Fitting a minibinder to a DUF4375 domain protein

The binder covered a mixed surface on its target, a DUF4375 domain-containing protein from Actinomycetes. The site took in acidic loops, strands bearing aromatic side chains and a basic stretch in and beside a helix. All structures and binding outcomes described here were computed, and none was measured in the laboratory.

Target sequence: MSDAYSPVPELNLLREFDAGLDDYFSQGFELSEYGDSRGVDTWSDDPEFLGRFRVFANANGSGSLYAIWRVDDREDLADLPIVAFGDEGGVHLAARDLRALFQLLACDRYVYVFHEGLSLSDEERDRAKGRGSGEANRRYVTWLKQHFGLDPAEDPDDIVLAAEEEYAERFVAWMDRYVEDFAKDYEELTAP

Starting binder, 64 residues: SDFLEEAREYMSAAYGMSDDEFLDLFEDMFGDDPDAVDDFRSLLRQMRGFIEWEERRERRRRRR

This is the structural model for those sequences.
């Protein structure tokens, strides 16, 4: 019996694409087993908290994670926001949905997750070091256009900002129900 | 005294990282917000994570 990688068709398509490559298509990004709960349970062990996240990938090489946040019970998991859990703390909205994350990945920047926010590697510095926009990434950009009709984000920081604009208030309020002083700490850490 | 200097020395000893490589990686991580670094552990872990990903990438490319 053959099981799909995940219950999310869009992730299954990405998994198939990635399996055909001999390189990574986006810096630091690695699909993991769908439903891996490592890293989320350091924030709260409440089953309702844990049950609202679906981890599906490493966001970077230090063990930061991407997870779908089931902010509500909608059926289409691909329409739900994506959060990034930092390996040493910090949790932030990364994309408003999976398609937005796919556009961010196409920019091929290494992601750092800090207590204060997400940081993307610098394009000019990557170019100088020969990082990014290689063969695997170009194949991914083509694949993204063909299967989803999407292009790389013009400015990947706008993907993160849009997710924050739509979901941050709800996310912070929800996290604060499970994590002591979360809203207070979040406000202090992320203040402009 | 300066945790940044301790991090530089550690990365040099553990990974053979040159001063230039350390500064380049540090600037990639913190170039626009040097106050983002909370402590020594966080800095080292993020640098190690990047190096370890590069090593995994190289292994994947060799499996062709």
């Amino acid at each position: 019996m053959s099981d799909a990688y995940s219950p999310v068709p869009e992730l299954n398509l990405l998994r198939e694409f990635d399996a055909g490559l001999d390189d990574y298509f986006s810096q630091g990004f690695e699909l993991s087993e769908y439903g891996d709960s490592r890293g989320v349970d350091t924030w709260s062990d409440d089953p309702e908290f844990l049950g609202r996240f679906r981890v599906f990938a490493n966001a970077n090489g230090s063990g930061s994670l991407y997870a779908i946040w089931r902010v509500d019970d909608r059926e289409d998991l691909a329409d739900l926001p994506i959060v990034a859990f930092g390996d040493e703390g910090g949790v932030h909205l990364a994309a408003r949905d999976l398609r937005a994350l796919f556009q961010l990945l196409a920019c091929d920047r290494y992601v750092y997750v800090f207590h204060e926010g997400l940081s993307l590697s610098d394009e000019e510095r990557d170019r100088a070091k020969g990082r990014g926009s290689g063969e695997a990434n170009r194949r991914y950009v083509t694949w993204l256009k063909q299967h989803f009709g999407l292009d790389p984000a013009e400015d990947p920081d706008d993907i993160v900002l849009a997710a924050e604009e739509e979901y941050a208030e709800r996310f912070v309020a929800w996290m604060d129900r499970y994590v002591e002083d979360f809203a207070k700490d979040y406000e202090e850490l992320t203040a402009p | 005294s300066d945790f940044l200097e301790e991090a530089r020395e550690y990365m040099s000893a553990a990974y053979g990282m040159s001063d230039d490589e350390f500064l380049d990686l540090f600037e990639d991580m913190f170039g626009d917000d040097p106050d983002a670094v909370d402590d020594f552990r966080s800095l080292l872990r993020q640098m190690r994570g990047f190096i370890e990903w590069e090593e995994r990438r190289e292994r994947r490319r060799r499996r062709r």

The binder's second helix lay against the target's Y112, F114, R125 and R131. Its third helix ran past the target's D87, E88 and Y110, then presented a row of arginines to the acidic stretch from D18 to E30. Each variant was made from the best design so far and compared with it.

The first variant combined E27K, F50V and R56N, and it came out behind in the prediction. No reliable bound structure emerged. The binder's E27 had formed a salt bridge with the target's R125, its R56 had paired with the target's E30, and its F50 had rested against the target's Y110 and R131. Reversing one charge and removing another may have been costly, but the replacements could not be judged separately. The starting design was kept.

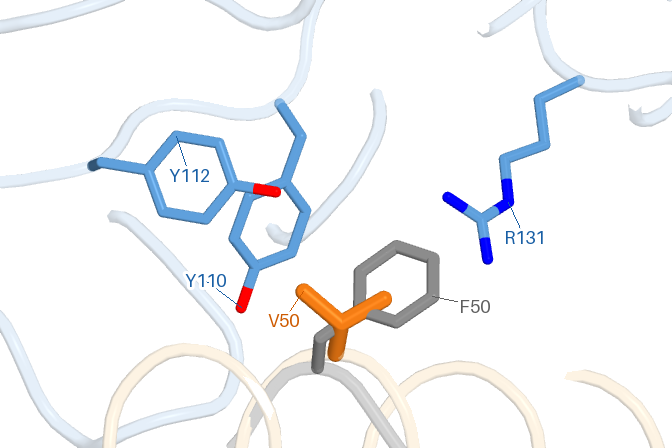
F50V is shown with the target's Y110, Y112 and R131, with the old side chain in gray, the new one in orange and target residues in blue. Dashes in these pictures mark polar contacts in a single prediction; the description keeps to bonds found in a majority of the models.

With R41H, in the third helix, predicted affinity increased. The arginine had only grazed the target's E88, and the histidine made no lasting contact. Elsewhere, the binder's Q46 gained a hydrogen bond to the target's S62, while its D24 and D28 reached the target's K129 and S121. The benefit was therefore probably indirect. R41H was carried forward.

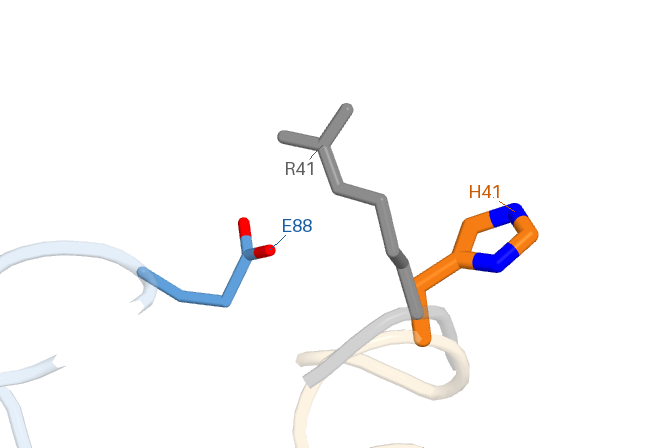
R41H is shown with the target's E88.

G49I, R56D and R61K, all in the third helix, together underperformed by a wide margin in silico, leaving no credible complex. The binder's G49 had sat close to the target's G61, S62 and Y110, where a branched side chain might not fit. R56D placed a negative charge opposite the target's E30, while R61K kept the positive charge that had paired with the target's D23. Crowding and repulsion were both plausible causes.

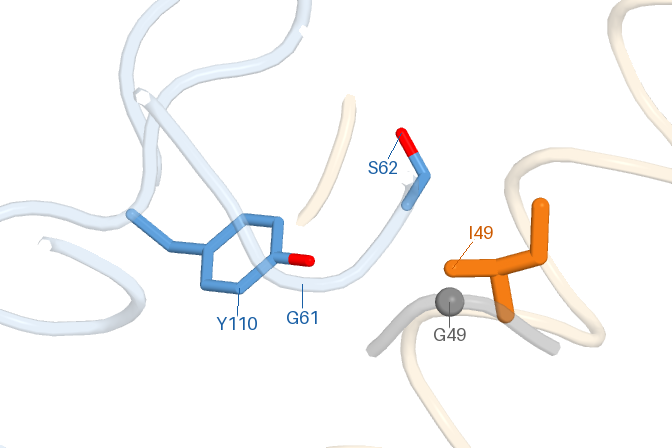
G49I is shown with the target's G61, S62 and Y110.

When A36Y, Q46L and E52W were introduced, predicted affinity decreased. The new tyrosine, in the binder's loop, lay against the target's F114, E116 and S119, and the tryptophan met the target's G61. Leucine at binder position 46 still touched the target's F114, but could not make glutamine's hydrogen bonds to S62 and the V113 backbone. Backbone hydrogen bonds involving the binder's R45 and F50 also disappeared. The added bulk apparently did not repay these losses.

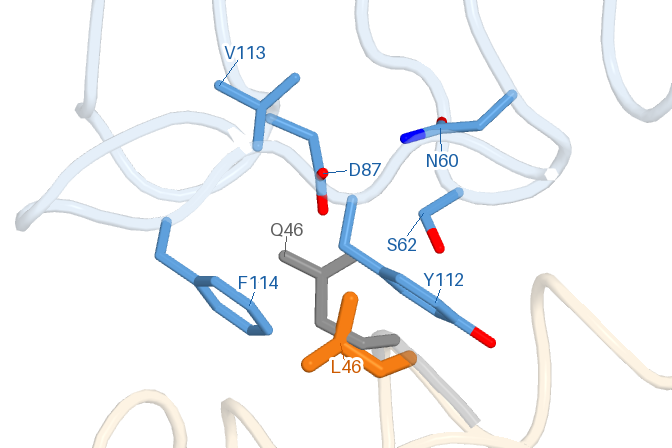
Q46L is shown with the target's N60, S62, D87, Y112, V113 and F114.

F50L left predicted affinity about the same and was not adopted. Leucine stayed against the target's Y110, although the backbone hydrogen bond to that residue and the contact with the target's R131 were lost. The binder's D24 and D28 meanwhile gained salt bridges to the target's R125 and K129. An aromatic ring seemed dispensable at this position.

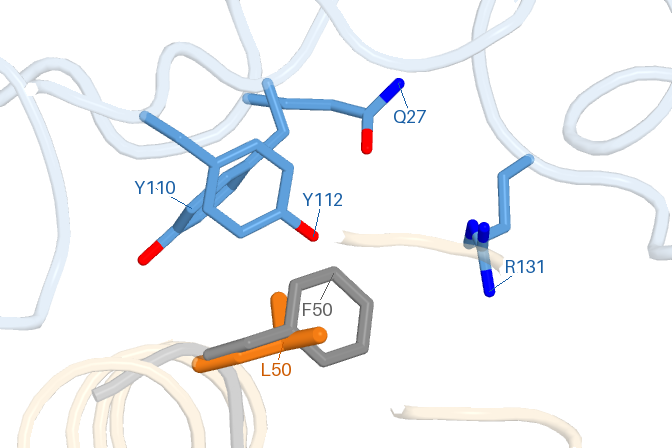
F50L is shown with the target's Q27, Y110, Y112 and R131.

L23Q and F26Y in the second helix, with F40L in the third, came out ahead in the prediction. None of these positions held a contact with the target before or after. The binder's D24 gained a backbone hydrogen bond to the target's R125, and its D28 left the like-charged target residue D126 and paired with K129. The second helix may have settled differently, though no single replacement could be credited. All three were kept.

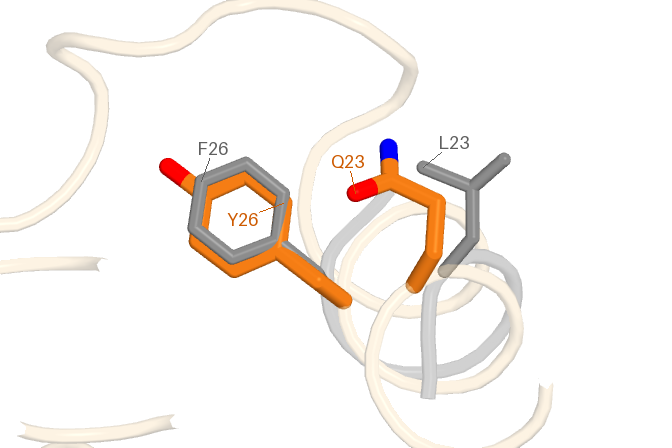
L23Q and F26Y are shown, with no target residue near enough to be drawn.

F30Y, in the second helix, performed about as well in silico as the best design so far. Either ring rested against the target's F114, so the added hydroxyl offered no evident advantage. The binder's D28 traded salt bridges with the target's R125 and K129 for hydrogen bonds to Y112 and the D122 backbone. Phenylalanine was retained.

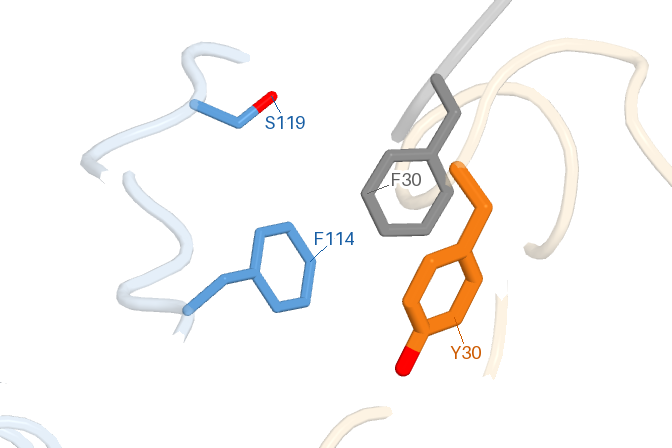
F30Y is shown with the target's F114 and S119.

R45V also made no appreciable difference to predicted affinity. The binder's arginine had formed a salt bridge with the target's D87 and a backbone hydrogen bond with its S62, whereas valine kept only the contact with the target's E88. Charge pairs exposed to water often contribute little, which might explain the tolerance. Arginine stayed.

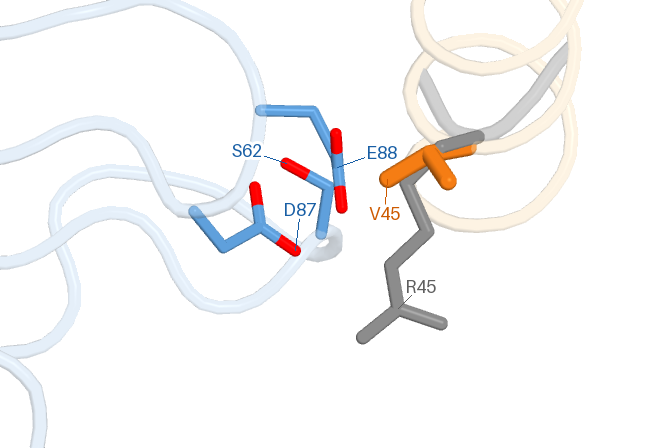
R45V is shown with the target's S62, D87 and E88.

The loop replacement D38R came out level in the prediction and was set aside. It removed a negative charge from near the target's E116, but the arginine found no stable partner. The binder's D28 again changed partners, losing salt bridges with the target's K129 and R131. Any relief of repulsion seemed too small to matter or was offset.

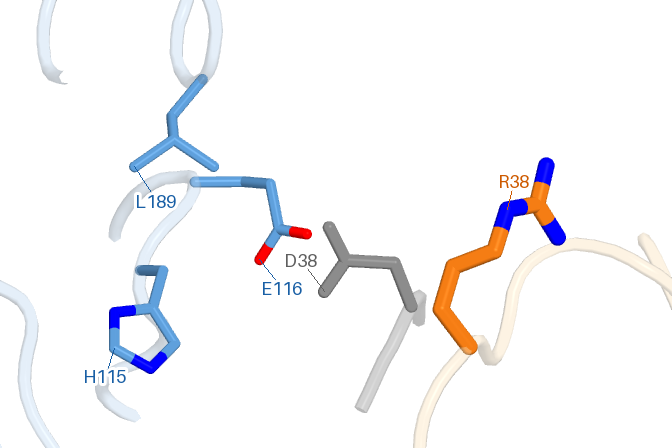
D38R is shown with the target's H115, E116 and L189.

The pair F50V and E55R, in the third helix, outperformed the best design so far in silico. Where phenylalanine had touched the target's Y110 and R131, valine lay against Y110 and Y112. A compact hydrophobic side chain may have fitted better beside these rings. Binder position 55 stayed clear of the target, although its charge reversal could also have contributed. Both were adopted, which suggested that valine alone had not been responsible for the first variant's decline.

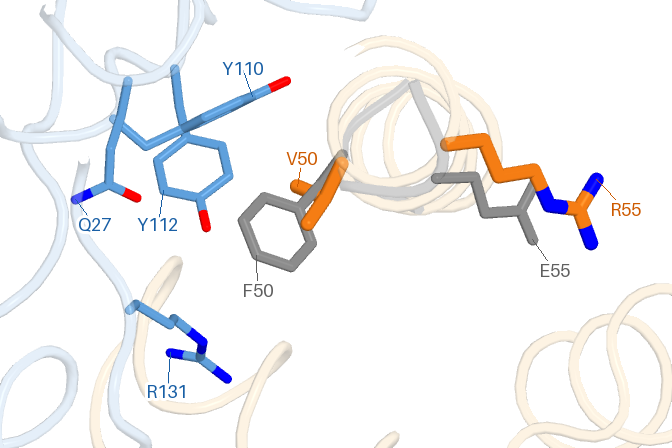
F50V and E55R are shown with the target's Q27, Y110, Y112 and R131.

M29P and R64L together lowered predicted affinity. Proline preserved methionine's contacts with the target's Y112 and F114, but it lacks a backbone amide hydrogen and may have strained the second helix. At the binder's C-terminus, leucine gave up arginine's salt bridge with the target's D22 and made no contact in its place. Either change could have caused the decline.

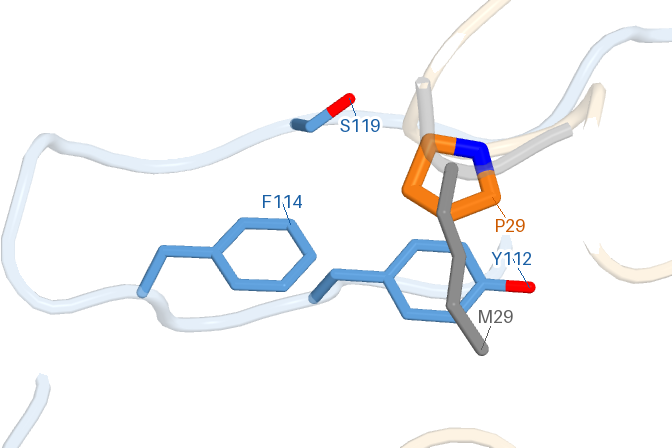
M29P is shown with the target's Y112, F114 and S119.

The variant carrying L25I, E27K and G49R fell far behind in the prediction, and no dependable binding position was found. The binder's L25 had merely brushed the target's Y112. E27K again set a positive charge opposite the target's R125, and G49R put a long side chain where the binder's backbone had hydrogen bonded to the target's Y110. Repulsion and crowding were again plausible, although neither was tested alone.

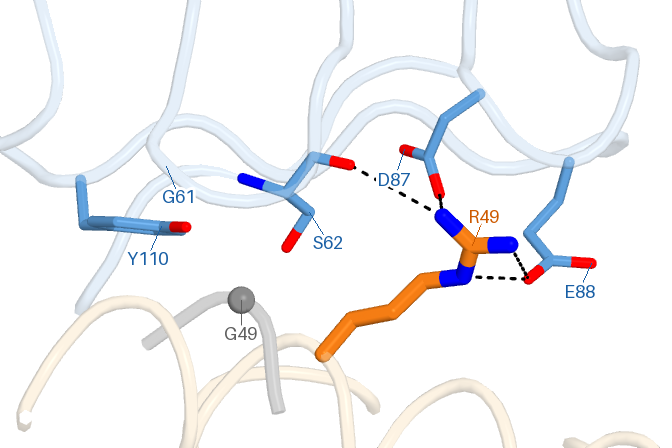
G49R is shown with the target's G61, S62, D87, E88 and Y110.

With G31V, D32A and D33V, where the second helix ran into the loop, predicted affinity increased. The original residues had made no sustained contact with the target. Now the binder's V31 lay against the target's D122 and R125, A32 against Y112 and S121, and V33 against Y112, F114 and S119. The binder's A36 also reached the target's F114. Small nonpolar side chains probably covered this aromatic strand surface better than aspartates, which are costly to strip of water. The three were carried forward together.

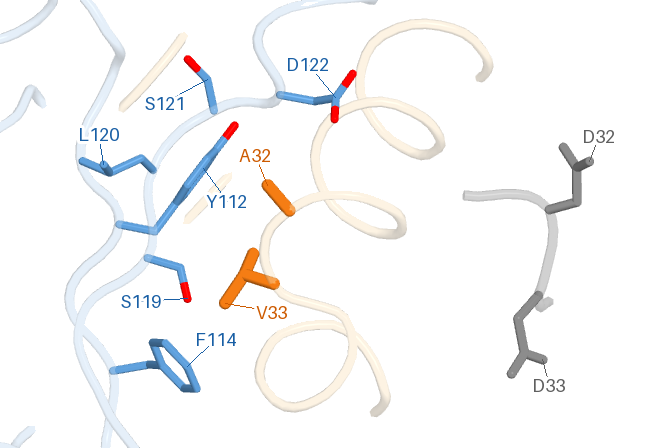
D32A and D33V are shown with the target's Y112, F114 and S119 to D122, with the old binder laid onto the new pose.

D39S in the loop and L43A in the third helix underperformed badly in silico. Neither position engaged the target before or after, and the interface changed only modestly, with the binder's V33 losing touch with the target's S119. The contacts did not explain so large a drop. Shortening the leucine may have loosened the binder's core, or the aspartate may have steadied the start of the helix.

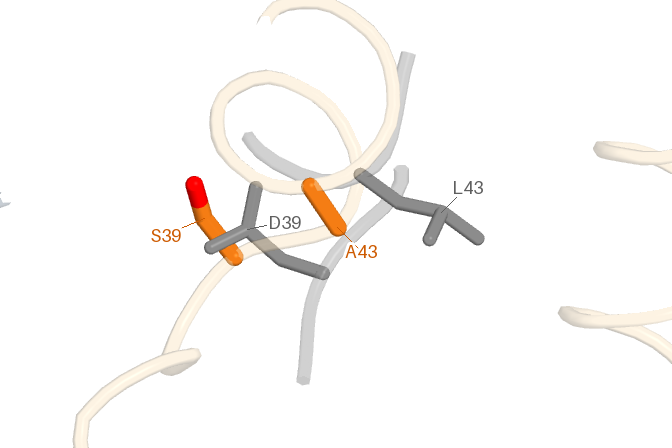
D39S and L43A are shown, with no target residue within drawing range.

V50L came out behind in the prediction. Both side chains touched the target's Y110, but with leucine the binder's V33 lost its contact with the target's S119. The longer residue may have shifted the binder away from the strands. Leucine had earlier matched phenylalanine, so valine appeared the best fit of the three, though the comparisons were made in different backgrounds.

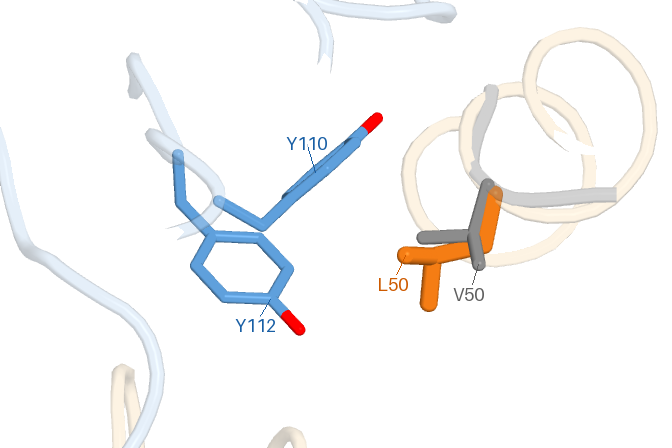
V50L is shown with the target's Y110 and Y112.

E6R and M29V left predicted affinity essentially unchanged, and neither was kept. Binder position 6, in the first helix, made no contact with the target. Valine at position 29 only skimmed the target's Y112, against which methionine had rested. The binder's loop lost some packing, while its A32 gained a backbone hydrogen bond to the target's S119, and these changes may have balanced.

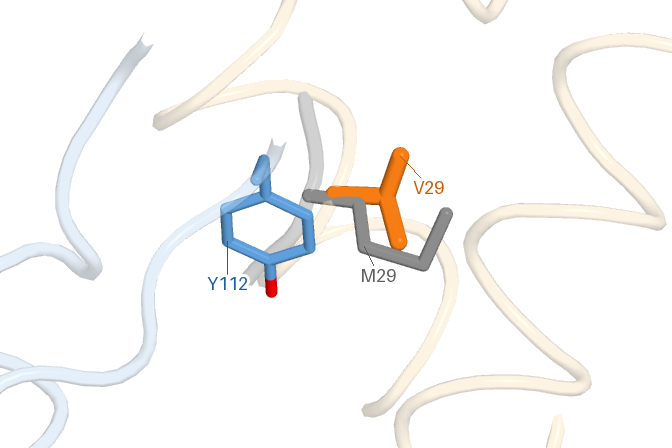
M29V is shown with the target's Y112.

Predicted affinity decreased with R57L and R64K, near the binder's C-terminus. Leucine still touched the target's Y24 but lost the salt bridge with its D23. Lysine remained beside the target's D22 without forming arginine's salt bridge, despite having the same charge. The binder's R60 also lost contact with the target's L21. The acidic loop appeared to favor arginine, though the two positions were not separated.

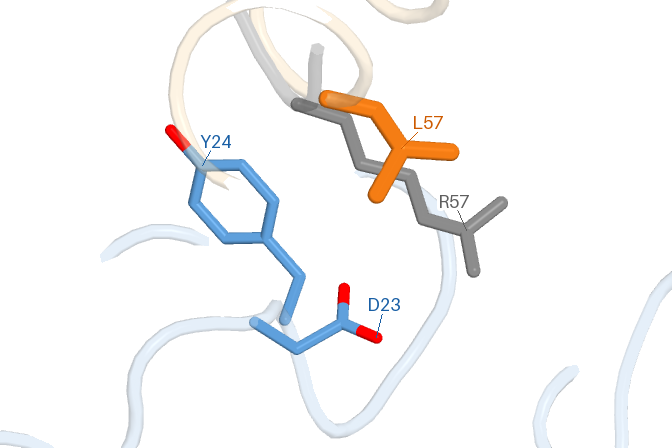
R57L is shown with the target's D23 and Y24.

H41A and Q46F, both in the third helix, came out even in the prediction and were not adopted. Alanine gave up a marginal contact with the target's E88. Phenylalanine exchanged glutamine's hydrogen bond to the target's V113 backbone for contact with its Y112 ring. Aromatic packing may have compensated, so that hydrogen bond did not seem essential.

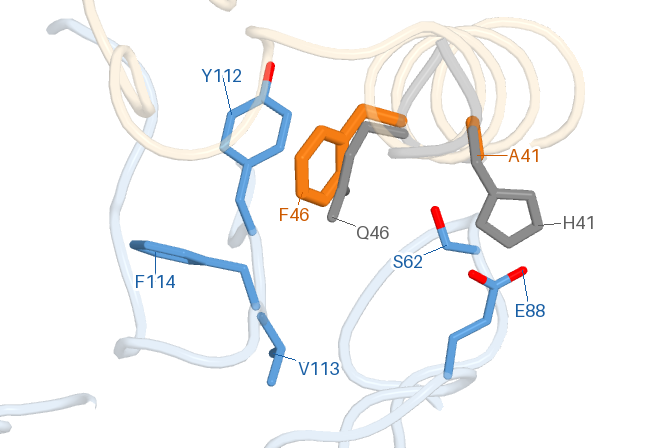
Q46F and H41A are shown with the target's S62, E88, Y112, V113 and F114.

The best design overall carried L23Q, F26Y, G31V, D32A, D33V, F40L, R41H, F50V and E55R. It far outperformed the starting design in silico, and its interface was predicted with confidence.

Final binder: SDFLEEAREYMSAAYGMSDDEFQDLYEDMFVAVPDAVDDLHSLLRQMRGVIEWERRRERRRRRR

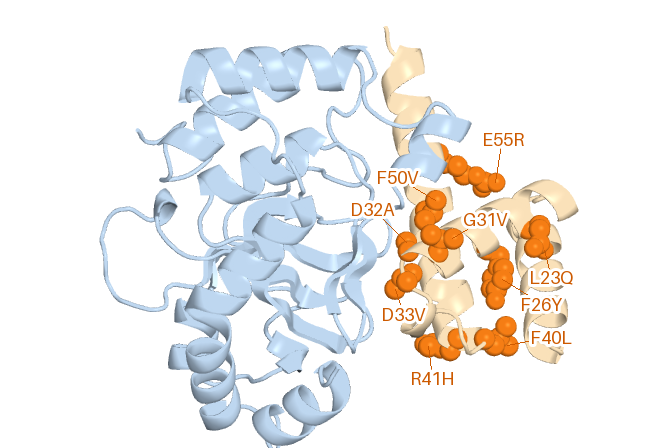
The whole final complex is shown with the target in pale blue, the binder in pale orange and the side chains that differ from the start as orange spheres.

The predictions favored a binder with a nonpolar center between oppositely charged flanks. In the center, small hydrophobic residues at binder positions 31 to 33 covered the target's Y112, F114 and their neighbors, while V50 and W53 met its Y110. On one flank, the binder's acidic D24, E27 and D28 paired with the target's R125, K129 and R131. On the other, arginines at binder positions 56, 57, 60, 61 and 64 engaged the target's D18, D22, D23 and E30. Binder position 45 tolerated valine, and position 46 accepted glutamine or phenylalanine.

Leucine in place of V50 was disfavored. The other warnings came from combined replacements and were less certain. They argued against lysine at binder position 27, proline at 29, bulk in place of G49, loss of the arginines facing the acidic loop, and trimming D39 and L43, which may support the binder's own fold.